The target, an SRPBCC family protein from Actinomycetes, had the sequence: MRKKLITEVSGVVAAPVDRVWRALLDDRPRYEMKTELGEHTVAYQGGWWYRGEWAVVADPEGTRVIHRVYDVAERLSWAVTLVNKFFHGFDEQTRRSFAEGLARIGERLGCAARLT

The starting binder, a nanobody of 121 residues, had the sequence: QVQLVESGGGLVQAGGSLRLSCAASGFTLSDQITAWYRQAPGKEREWVAAISLITGATRYADSVKGRFTISRDNAKNTVYLQMNSLKPEDTAVYYCNVIRLGGGFFPENYWGQGTQVTVSA

This is the structural model for those sequences.
């Protein structure tokens, strides 16, 4: 499967990995998308283009949460320039939304959370 | 309550035109990707067209290029699909889809209930 990275964001939550992972799983929506669940990873893939991946890993300050968004649309339908134009602004939107998610998790767990 | 409602479907002769509407309620269409899909009897749902509501950029499946136009009216919180030069092969239920980047770690993925388009020979 070919995929093109659209955006990547990360943050750190000052809590142990297992606590952060459970909190992230509790926030998961019920999608009718293909779901790939692993140890401290989850991916959703659906529609004509979307793949989102989330992972948590240990960090000296607690847990790092990493989120990547990919375009998985058929490559023959898209020039790189047209893909860049279509998804322009998504990194800013994703970063803003991710910061809100970090803030919510930090509030729920009673700890600091920040974008990196 | 978030809801997408499609309208504008109907019966039309080949060569005719229809305009579909996808109206959103419970949230504002502003920074999402909105797409049209269709599903013909006995076939899998297929993508038709998409618009980025951040940039206004549009994309079309090859089977509809030059005949269909996706557009938006932000004041009416609505996305449209103008379908011209309709063919019997365009007969399907047409669905609106929104991927909403907001409020958390995970995007929201909404579908409407569909509107029937029937194109007679």
């Amino acid at each position: 499967m070919r995929k093109k990275l659209i955006t990547e964001v990360s943050g750190v939550v000052a809590a142990p990995v297992d606590r952060v992972w459970r909190a992230l799983l509790d926030d998961r929506p019920r999608y009718e998308m293909k779901t790939e669940l692993g140890e401290h990873t989850v991916a959703y893939q659906g529609g004509w283009w979307y793949r989102g991946e989330w992972a948590v890993v240990a960090d000296p300050e607690g847990t790092r949460v990493i989120h990547r968004v990919y375009d998985v649309a058929e490559r023959l339908s898209w020039a790189v320039t047209l893909v860049n134009k279509f998804f322009h602004g998504f990194d800013e939107q994703t970063r803003r939304s991710f910061a809100e998610g970090l803030a919510r998790i930090g509030e729920r767990l009673g700890c600091a959370a920040r974008l990196t | 309550q978030v809801q997408l409602v499609e309208s504008g479907g109907g019966l039309v002769q080949a060569g005719g035109s229809l305009r579909l509407s996808c109206a959103a309620s419970g949230f504002t269409l502003s920074d999402q990707i909105t797409a049209w899909y269709r599903q013909a009897p006995g076939k899998e749902r297929e993508w038709v067209a998409a618009i980025s509501l951040i940039t206004g950029a549009t994309r079309y499946a090859d089977s509809v290029k030059g005949r269909f136009t996706i557009s938006r009216d932000n004041a009416k919180n609505t996305v449209y699909l103008q379908m011209n030069s309709l063919k019997p092969e365009d007969t399907a239920v047409y669905y609106c889809n929104v991927i909403r980047l907001g409020g958390g770690f995970f995007p929201e993925n909404y579908w409407g209930q569909g509107t029937q388009v029937t194109v007679s020979a």

The site drew on target helices (Leu24, Phe86, Phe90, Ser97, Phe98), strands (Tyr44, Tyr50, Trp54, His67) and loops (Arg28 to Met33, Gly47 to Trp49). The binder's CDR2 lay near target Phe86, its framework met target Trp48, and its CDR3 touched all three kinds of element. Residues are numbered sequentially along each chain, not by an antibody scheme. All structures, and the effect of every change on binding, were computed rather than measured. Each trial altered the current lead, initially the starting binder, and was compared with it.

The first trial assessed p.Phe106Ile, and the variant was predicted to bind less strongly than the current lead. In CDR3, Phe106 had rested against target Leu24, Asp27, Arg28, Pro29, Tyr44 and Trp54. Isoleucine lost Leu24 and Trp54, and the backbone of binder Phe105 lost its hydrogen bond to the latter. The smaller, branched side chain probably could not span the space as a ring did.

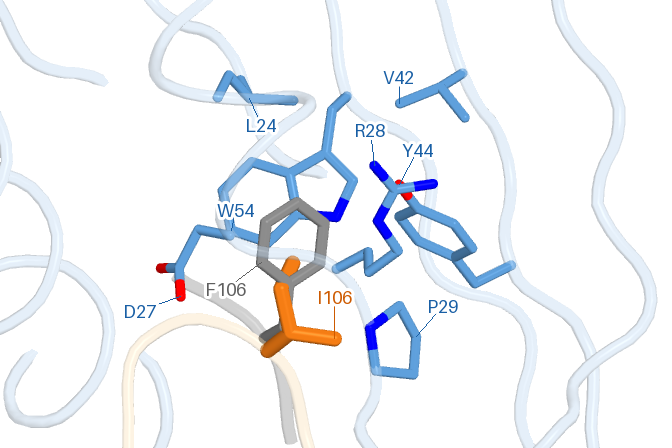
The p.Phe106Ile change near target Leu24, Pro29, Tyr44 and Trp54, with the old side chain gray, the new one orange and target residues blue. Each close-up shows one of several predicted models, with close polar atoms joined by dashes; only those that persist from model to model count as bonds in the text.

The variant carrying p.Ser52Glu, p.Arg59Phe, p.Gly103Thr and p.Phe105His was dropped, with far worse predicted binding. In CDR2, Ser52 and Arg59 had contacted target Phe86. In CDR3, the Gly103 backbone had hydrogen-bonded to target Glu100 and Arg104, and Phe105 had occupied a nonpolar pocket lined by target Phe98, Gly101, Leu102 and Ile105. The variant could not be placed reliably on the target, and no single change could be blamed.

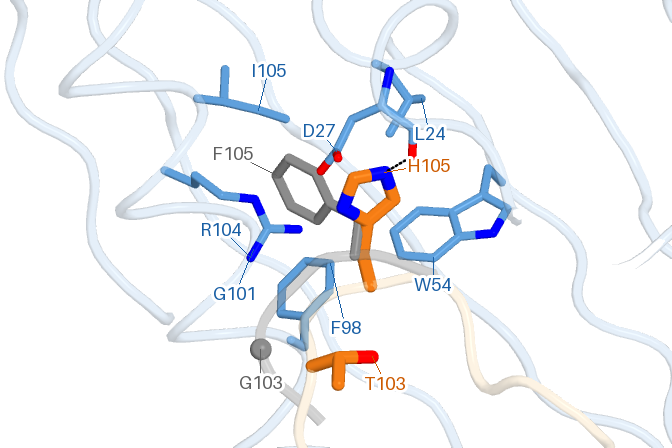
The p.Phe105His and p.Gly103Thr changes near target Trp54, Phe98, Arg104 and Ile105.

Together, p.Ser52Val, p.Thr55Gln, p.Thr58Tyr and p.Gly104Tyr were expected to lower affinity greatly. The three CDR2 positions had lain near target Phe86 and His88, while Gly104 in CDR3 had hydrogen-bonded through its backbone to target Ser97. No dependable model of the complex emerged. A tyrosine may have crowded that close approach to the helix, but its effect was not isolated.

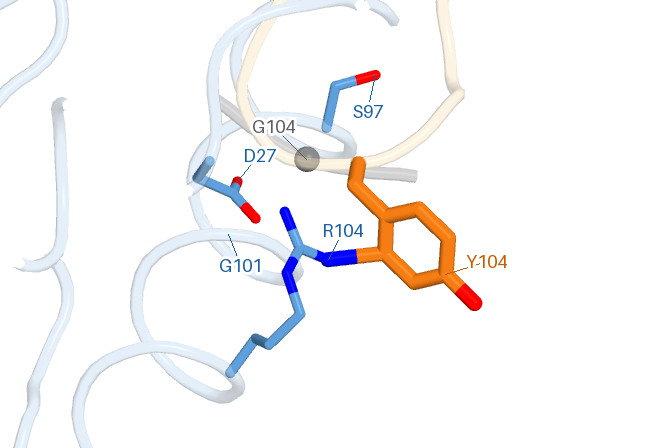
The p.Gly104Tyr change near target Asp27, Ser97, Gly101 and Arg104.

The fourth trial evaluated p.Asp31Glu, p.Ile51Arg, p.Ser52Asn and p.Phe105Val, and the resulting binder was modelled as about as tight as the current lead. Glu31 in CDR1 added a hydrogen bond to target Gln93 and a salt bridge to target Arg96. Binder Asn52 bonded to the target backbone at His88 as well as Phe86, whereas position 51 stayed peripheral. Binder Val105 remained in the pocket, trading contact with target Leu102 and Ile105 for Leu24 and Trp54. A smaller nonpolar residue thus seemed tolerable, although the polar gains may have masked a cost. The changes were not retained.

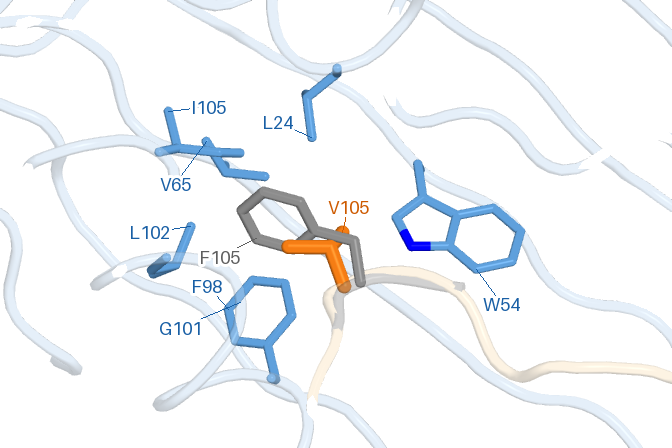
The p.Phe105Val change near target Leu24, Trp54, Phe98, Leu102 and Ile105.

Variant p.Gly104Thr showed a loss in computed affinity. Threonine kept a hydrogen bond from its backbone to target Ser97 but lost the one joining the two main chains, and neighbouring binder Phe105 lost its backbone bond to target Trp54. Glycine, having no side chain, probably allowed a turn that a branched residue distorted.

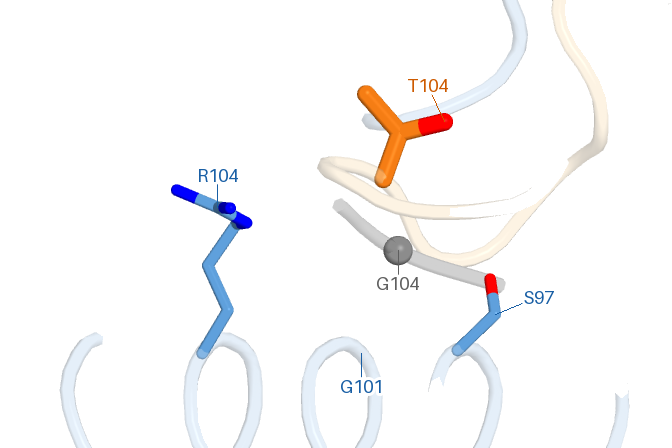
The p.Gly104Thr change near target Ser97, Gly101 and Arg104.

In predicted binding, the p.Asn109Tyr variant was improved, and it became the current lead. Asn109 in CDR3 had contacted only target Met33. Tyrosine kept that contact, reached target Tyr31 and hydrogen-bonded to the backbone of target Gly47, while binder Pro107 also gained contact with Tyr31. A ring tipped with a hydroxyl seemed well suited to bridging these two target loops.

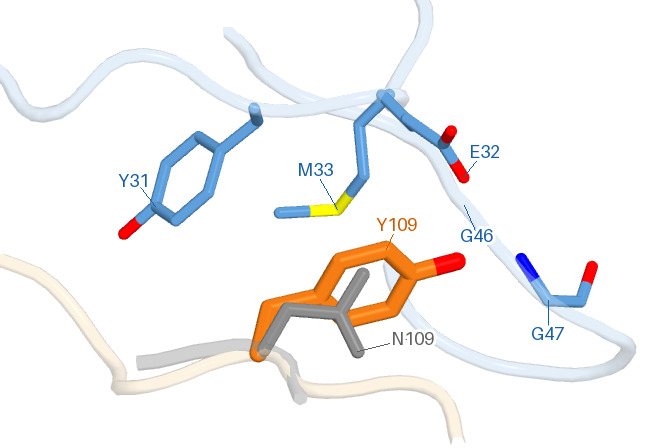
The p.Asn109Tyr change near target Tyr31, Met33 and Gly47.

Binding was next assessed for p.Asp31Asn, p.Ile33Val, p.Phe105Gly and p.Tyr109Arg, a combination predicted to bind far less strongly than the current lead. Binder Gly105 left the pocket essentially empty, and Arg109 gave up target Tyr31 and Gly47. In CDR1, Asn31 stayed on target Gln93, while Val33 lost target Trp49 and Phe90 but gained Trp48. The loss of nonpolar contact in several places plausibly outweighed new polar bonds elsewhere.

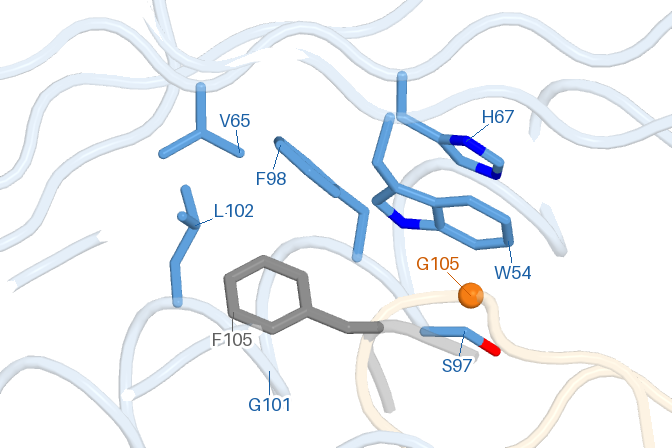
The p.Phe105Gly change near target Trp54, Phe98, Gly101 and Leu102.

The p.Thr55Asn variant brought no clear gain or loss in predicted binding and was not kept. In CDR2, Thr55 had leaned on target His88, whereas asparagine hydrogen-bonded to the backbone of target Lys85. Binder Ala57 also reached Lys85, but binder Asp31 and Ile54 lost target Gln93 and Gly89, respectively. The exchanges appeared to cancel.

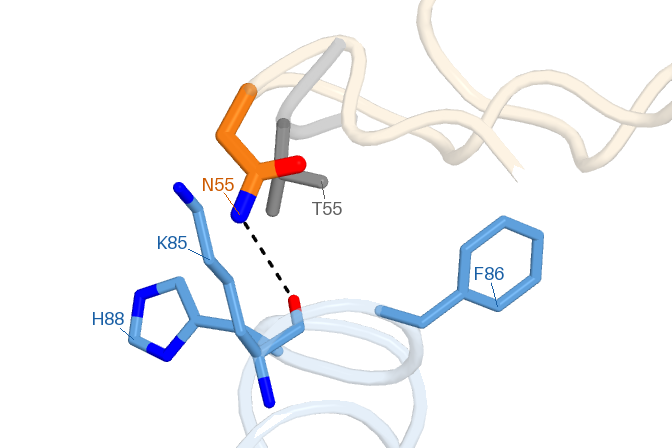
The p.Thr55Asn change near target Lys85, Phe86 and His88.

Introducing p.Ala35Gly, p.Ala50Ile, p.Gly104Gln and p.Phe105Ser was expected to reduce affinity sharply. Binder Ala50 had sat against target Trp48, which Ala35 only grazed, and binder Gly104 and Phe105 had engaged target Ser97 and the pocket. The variant's placement was too uncertain for new contacts to be read. Losing both the flexible glycine and the hydrophobic ring was a possible cause.

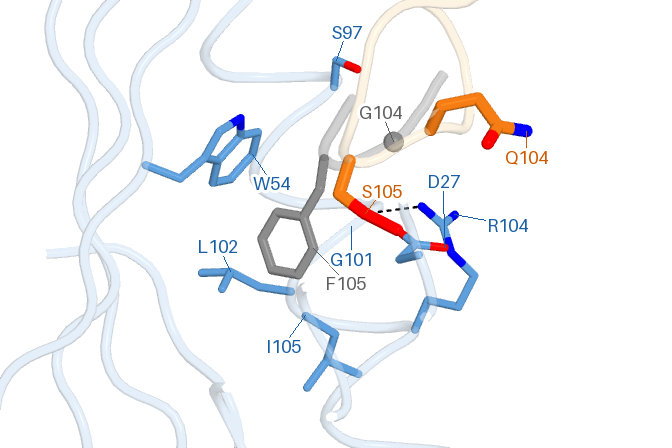
The p.Phe105Ser and p.Gly104Gln changes near target Trp54, Ser97, Leu102 and Ile105.

When p.Phe105His was evaluated alone, the result was a far looser predicted binder than the current lead. Histidine formed hydrogen bonds with target Asp27 and Arg104, but it abandoned target Phe98, Leu102 and Ile105 and lost the backbone bond to Trp54. Binder Gly103 also lost its bond to target Arg104. This suggested that position 105 needed hydrophobicity more than a ring, and that new hydrogen bonds did not repay lost burial.

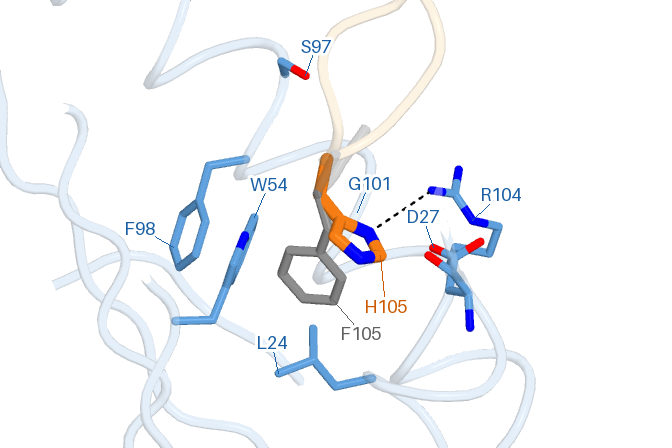
The p.Phe105His change near target Asp27, Trp54, Phe98 and Arg104.

Variant p.Ile99Thr, modelled against the target, lost affinity. At the base of CDR3, Ile99 had nestled against target Trp49 and Tyr50, which threonine scarcely reached. Those aromatic side chains probably favored the longer, wholly nonpolar partner.

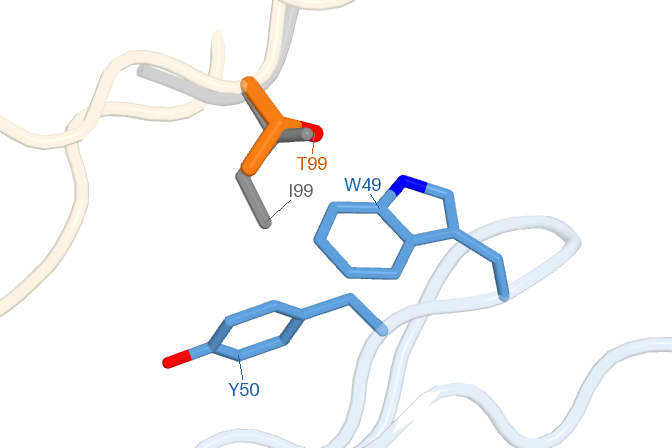
The p.Ile99Thr change near target Trp49 and Tyr50.

Computed binding was improved in the p.Leu101Tyr variant, which became the current lead with Tyr109 retained. Leu101 in CDR3 had contacted only target Phe90. Tyrosine additionally lay against target Tyr50, His67, Gln93, Thr94 and Ser97, and it hydrogen-bonded to Tyr50 and His67. Although binder Asp31 lost target Gln93, the larger residue apparently filled spare room between helix and strands while finding partners for its hydroxyl.

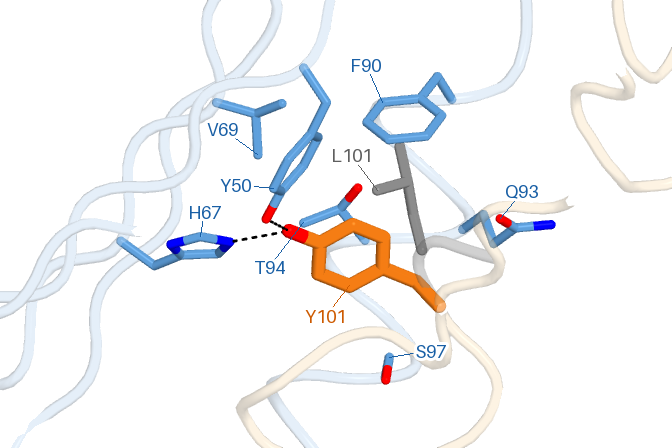
The p.Leu101Tyr change near target Tyr50, His67, Phe90 and Thr94.

The thirteenth trial assessed p.Leu53Asn, p.Ile99Tyr, p.Phe105Leu and p.Phe106Pro, and the variant was predicted to bind much less strongly than the current lead. Binder position 53 made no consistent contact in either form, Tyr99 added target Phe90, and Leu105 still occupied part of the pocket. Binder Pro106, however, lost target Leu24, Asp27 and Trp54, and binder Tyr101 lost its hydrogen bond to target Tyr50. Proline, small and restrictive to the backbone, was a plausible but unproven cause.

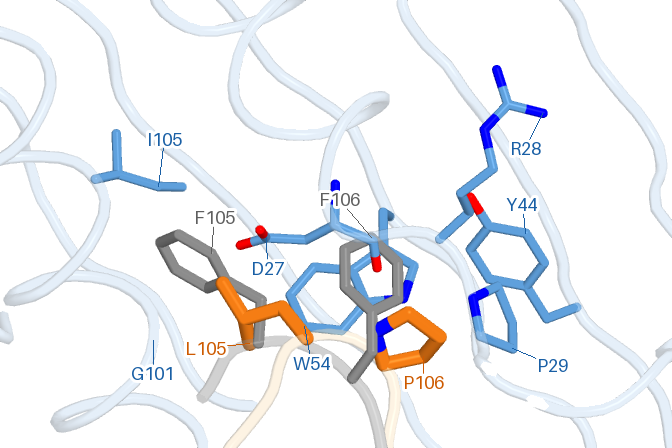
The p.Phe105Leu and p.Phe106Pro changes near target Arg28, Pro29, Tyr44 and Trp54.

The variant with p.Arg59Met, p.Gly104Leu, p.Phe105Thr and p.Tyr109Leu was discarded, its modelled binding far worse. Binder Met59 exchanged a salt bridge with target Asp71 for contact with Leu82 and Val83. In CDR3, Leu104 lost the hydrogen bonds to target Ser97, Thr105 left the nonpolar lining for target Asp27 and Arg104, and Leu109 kept only target Met33. The shifts at 104 and 105 resembled those of the earlier single changes and probably contributed.

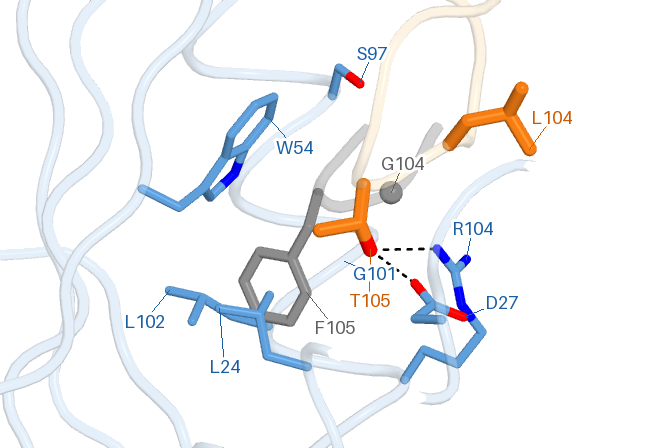
The p.Phe105Thr and p.Gly104Leu changes near target Asp27, Ser97 and Arg104.

On its own, p.Phe106Tyr was expected to leave affinity about intact. Tyrosine preserved the phenylalanine's contacts and added a hydrogen bond to the backbone of target Leu24, while framework Arg45 and Trp111 engaged target Glu32. These additions brought no clear advantage, perhaps because polar groups must shed water to pair. The current lead stood.

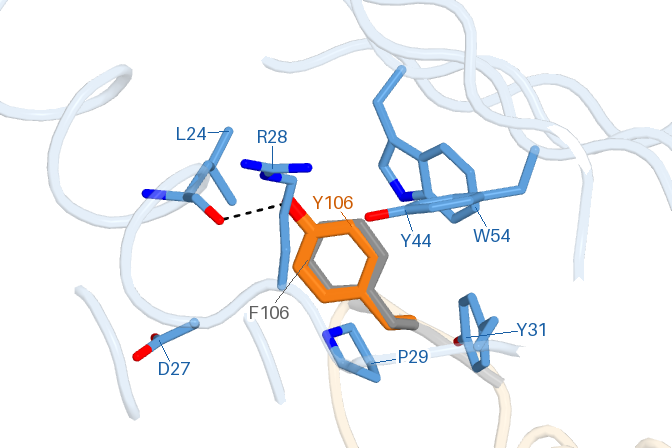
The p.Phe106Tyr change near target Leu24, Pro29, Tyr44 and Trp54.

Evaluation of p.Arg100Tyr, p.Tyr101Lys, p.Gly103Phe and p.Pro107His gave a binder predicted to be far looser than the current lead. Within CDR3, position 100 had little contact before or after, but Lys101 kept only target Ser97 from the tyrosine's network. Binder Phe103 and Gly104 each lost a backbone bond to that serine. Binder His107 gained target Tyr50, Phe90 and Thr94 while leaving Trp54. The losses at 101 probably mattered, although they were not isolated.

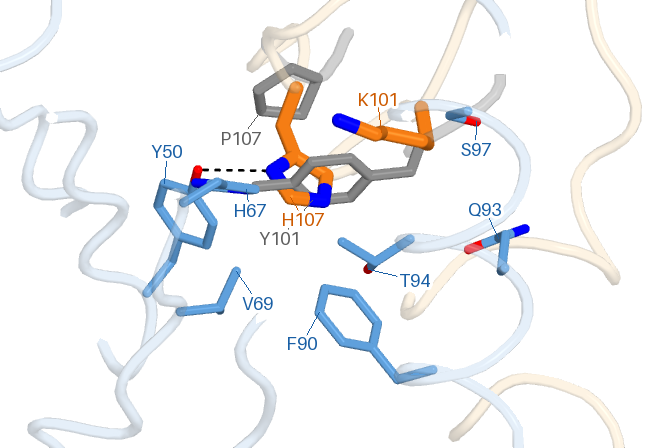
The p.Tyr101Lys and p.Pro107His changes near target Tyr50, His67, Phe90 and Ser97.

Predicted binding was improved by p.Ser52Asn, p.Thr55Asn, p.Phe105Leu and p.Phe106Tyr together, and this variant became the current lead. Binder Asn52 added a hydrogen bond to the backbone of target Phe86. Binder Asn55 bonded to the target backbone at Lys85, Phe86 and His88, where threonine had bonded only at Lys85, and binder Arg59 gained target Leu82. In CDR3, Leu105 kept the pocket contacts and added target Leu24, to whose backbone Tyr106 hydrogen-bonded. Since p.Thr55Asn and p.Phe106Tyr had each been about neutral alone and the others were never isolated, the gain could be credited only to the set.

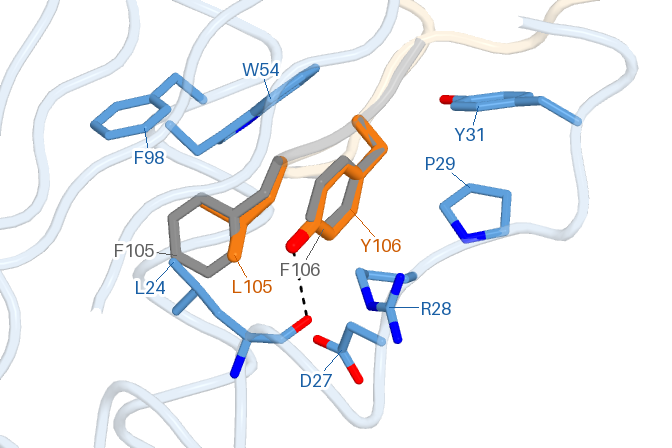
The p.Phe106Tyr and p.Phe105Leu changes near target Leu24, Pro29, Trp54 and Phe98.

The best design overall carried p.Ser52Asn, p.Thr55Asn, p.Leu101Tyr, p.Phe105Leu, p.Phe106Tyr and p.Asn109Tyr. It was predicted to bind far better than the starting binder, through a confidently modelled interface.

Its sequence was: QVQLVESGGGLVQAGGSLRLSCAASGFTLSDQITAWYRQAPGKEREWVAAINLINGATRYADSVKGRFTISRDNAKNTVYLQMNSLKPEDTAVYYCNVIRYGGGLYPEYYWGQGTQVTVSA

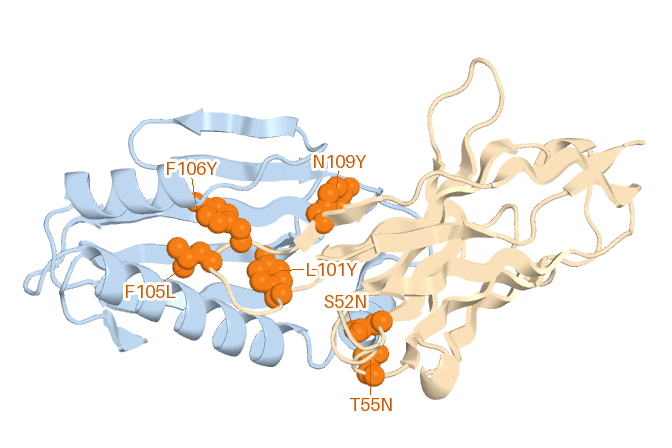
The whole final complex, with the target pale blue, the binder pale orange and side chains differing from the start as orange spheres.

Taken together, the predictions favored an interface carried chiefly by CDR3. They favored a hydrophobic residue such as leucine or phenylalanine at binder position 105, an aromatic ring at 106, glycine at 104 beside target Ser97, and isoleucine at 99 against target Trp49 and Tyr50. Tyrosines at 101 and 109, each combining ring contact with hydrogen bonding, gave the only gains traceable to single changes. Asparagines at 52 and 55 suited the target backbone from Lys85 to His88 as part of a combination, while framework Tyr37 and Trp47 held target Trp48 and were never varied. The predictions argued against polar residues or glycine at 105, side chains at 104, loss of the aromatic ring at 106 and a shorter, polar residue at 99.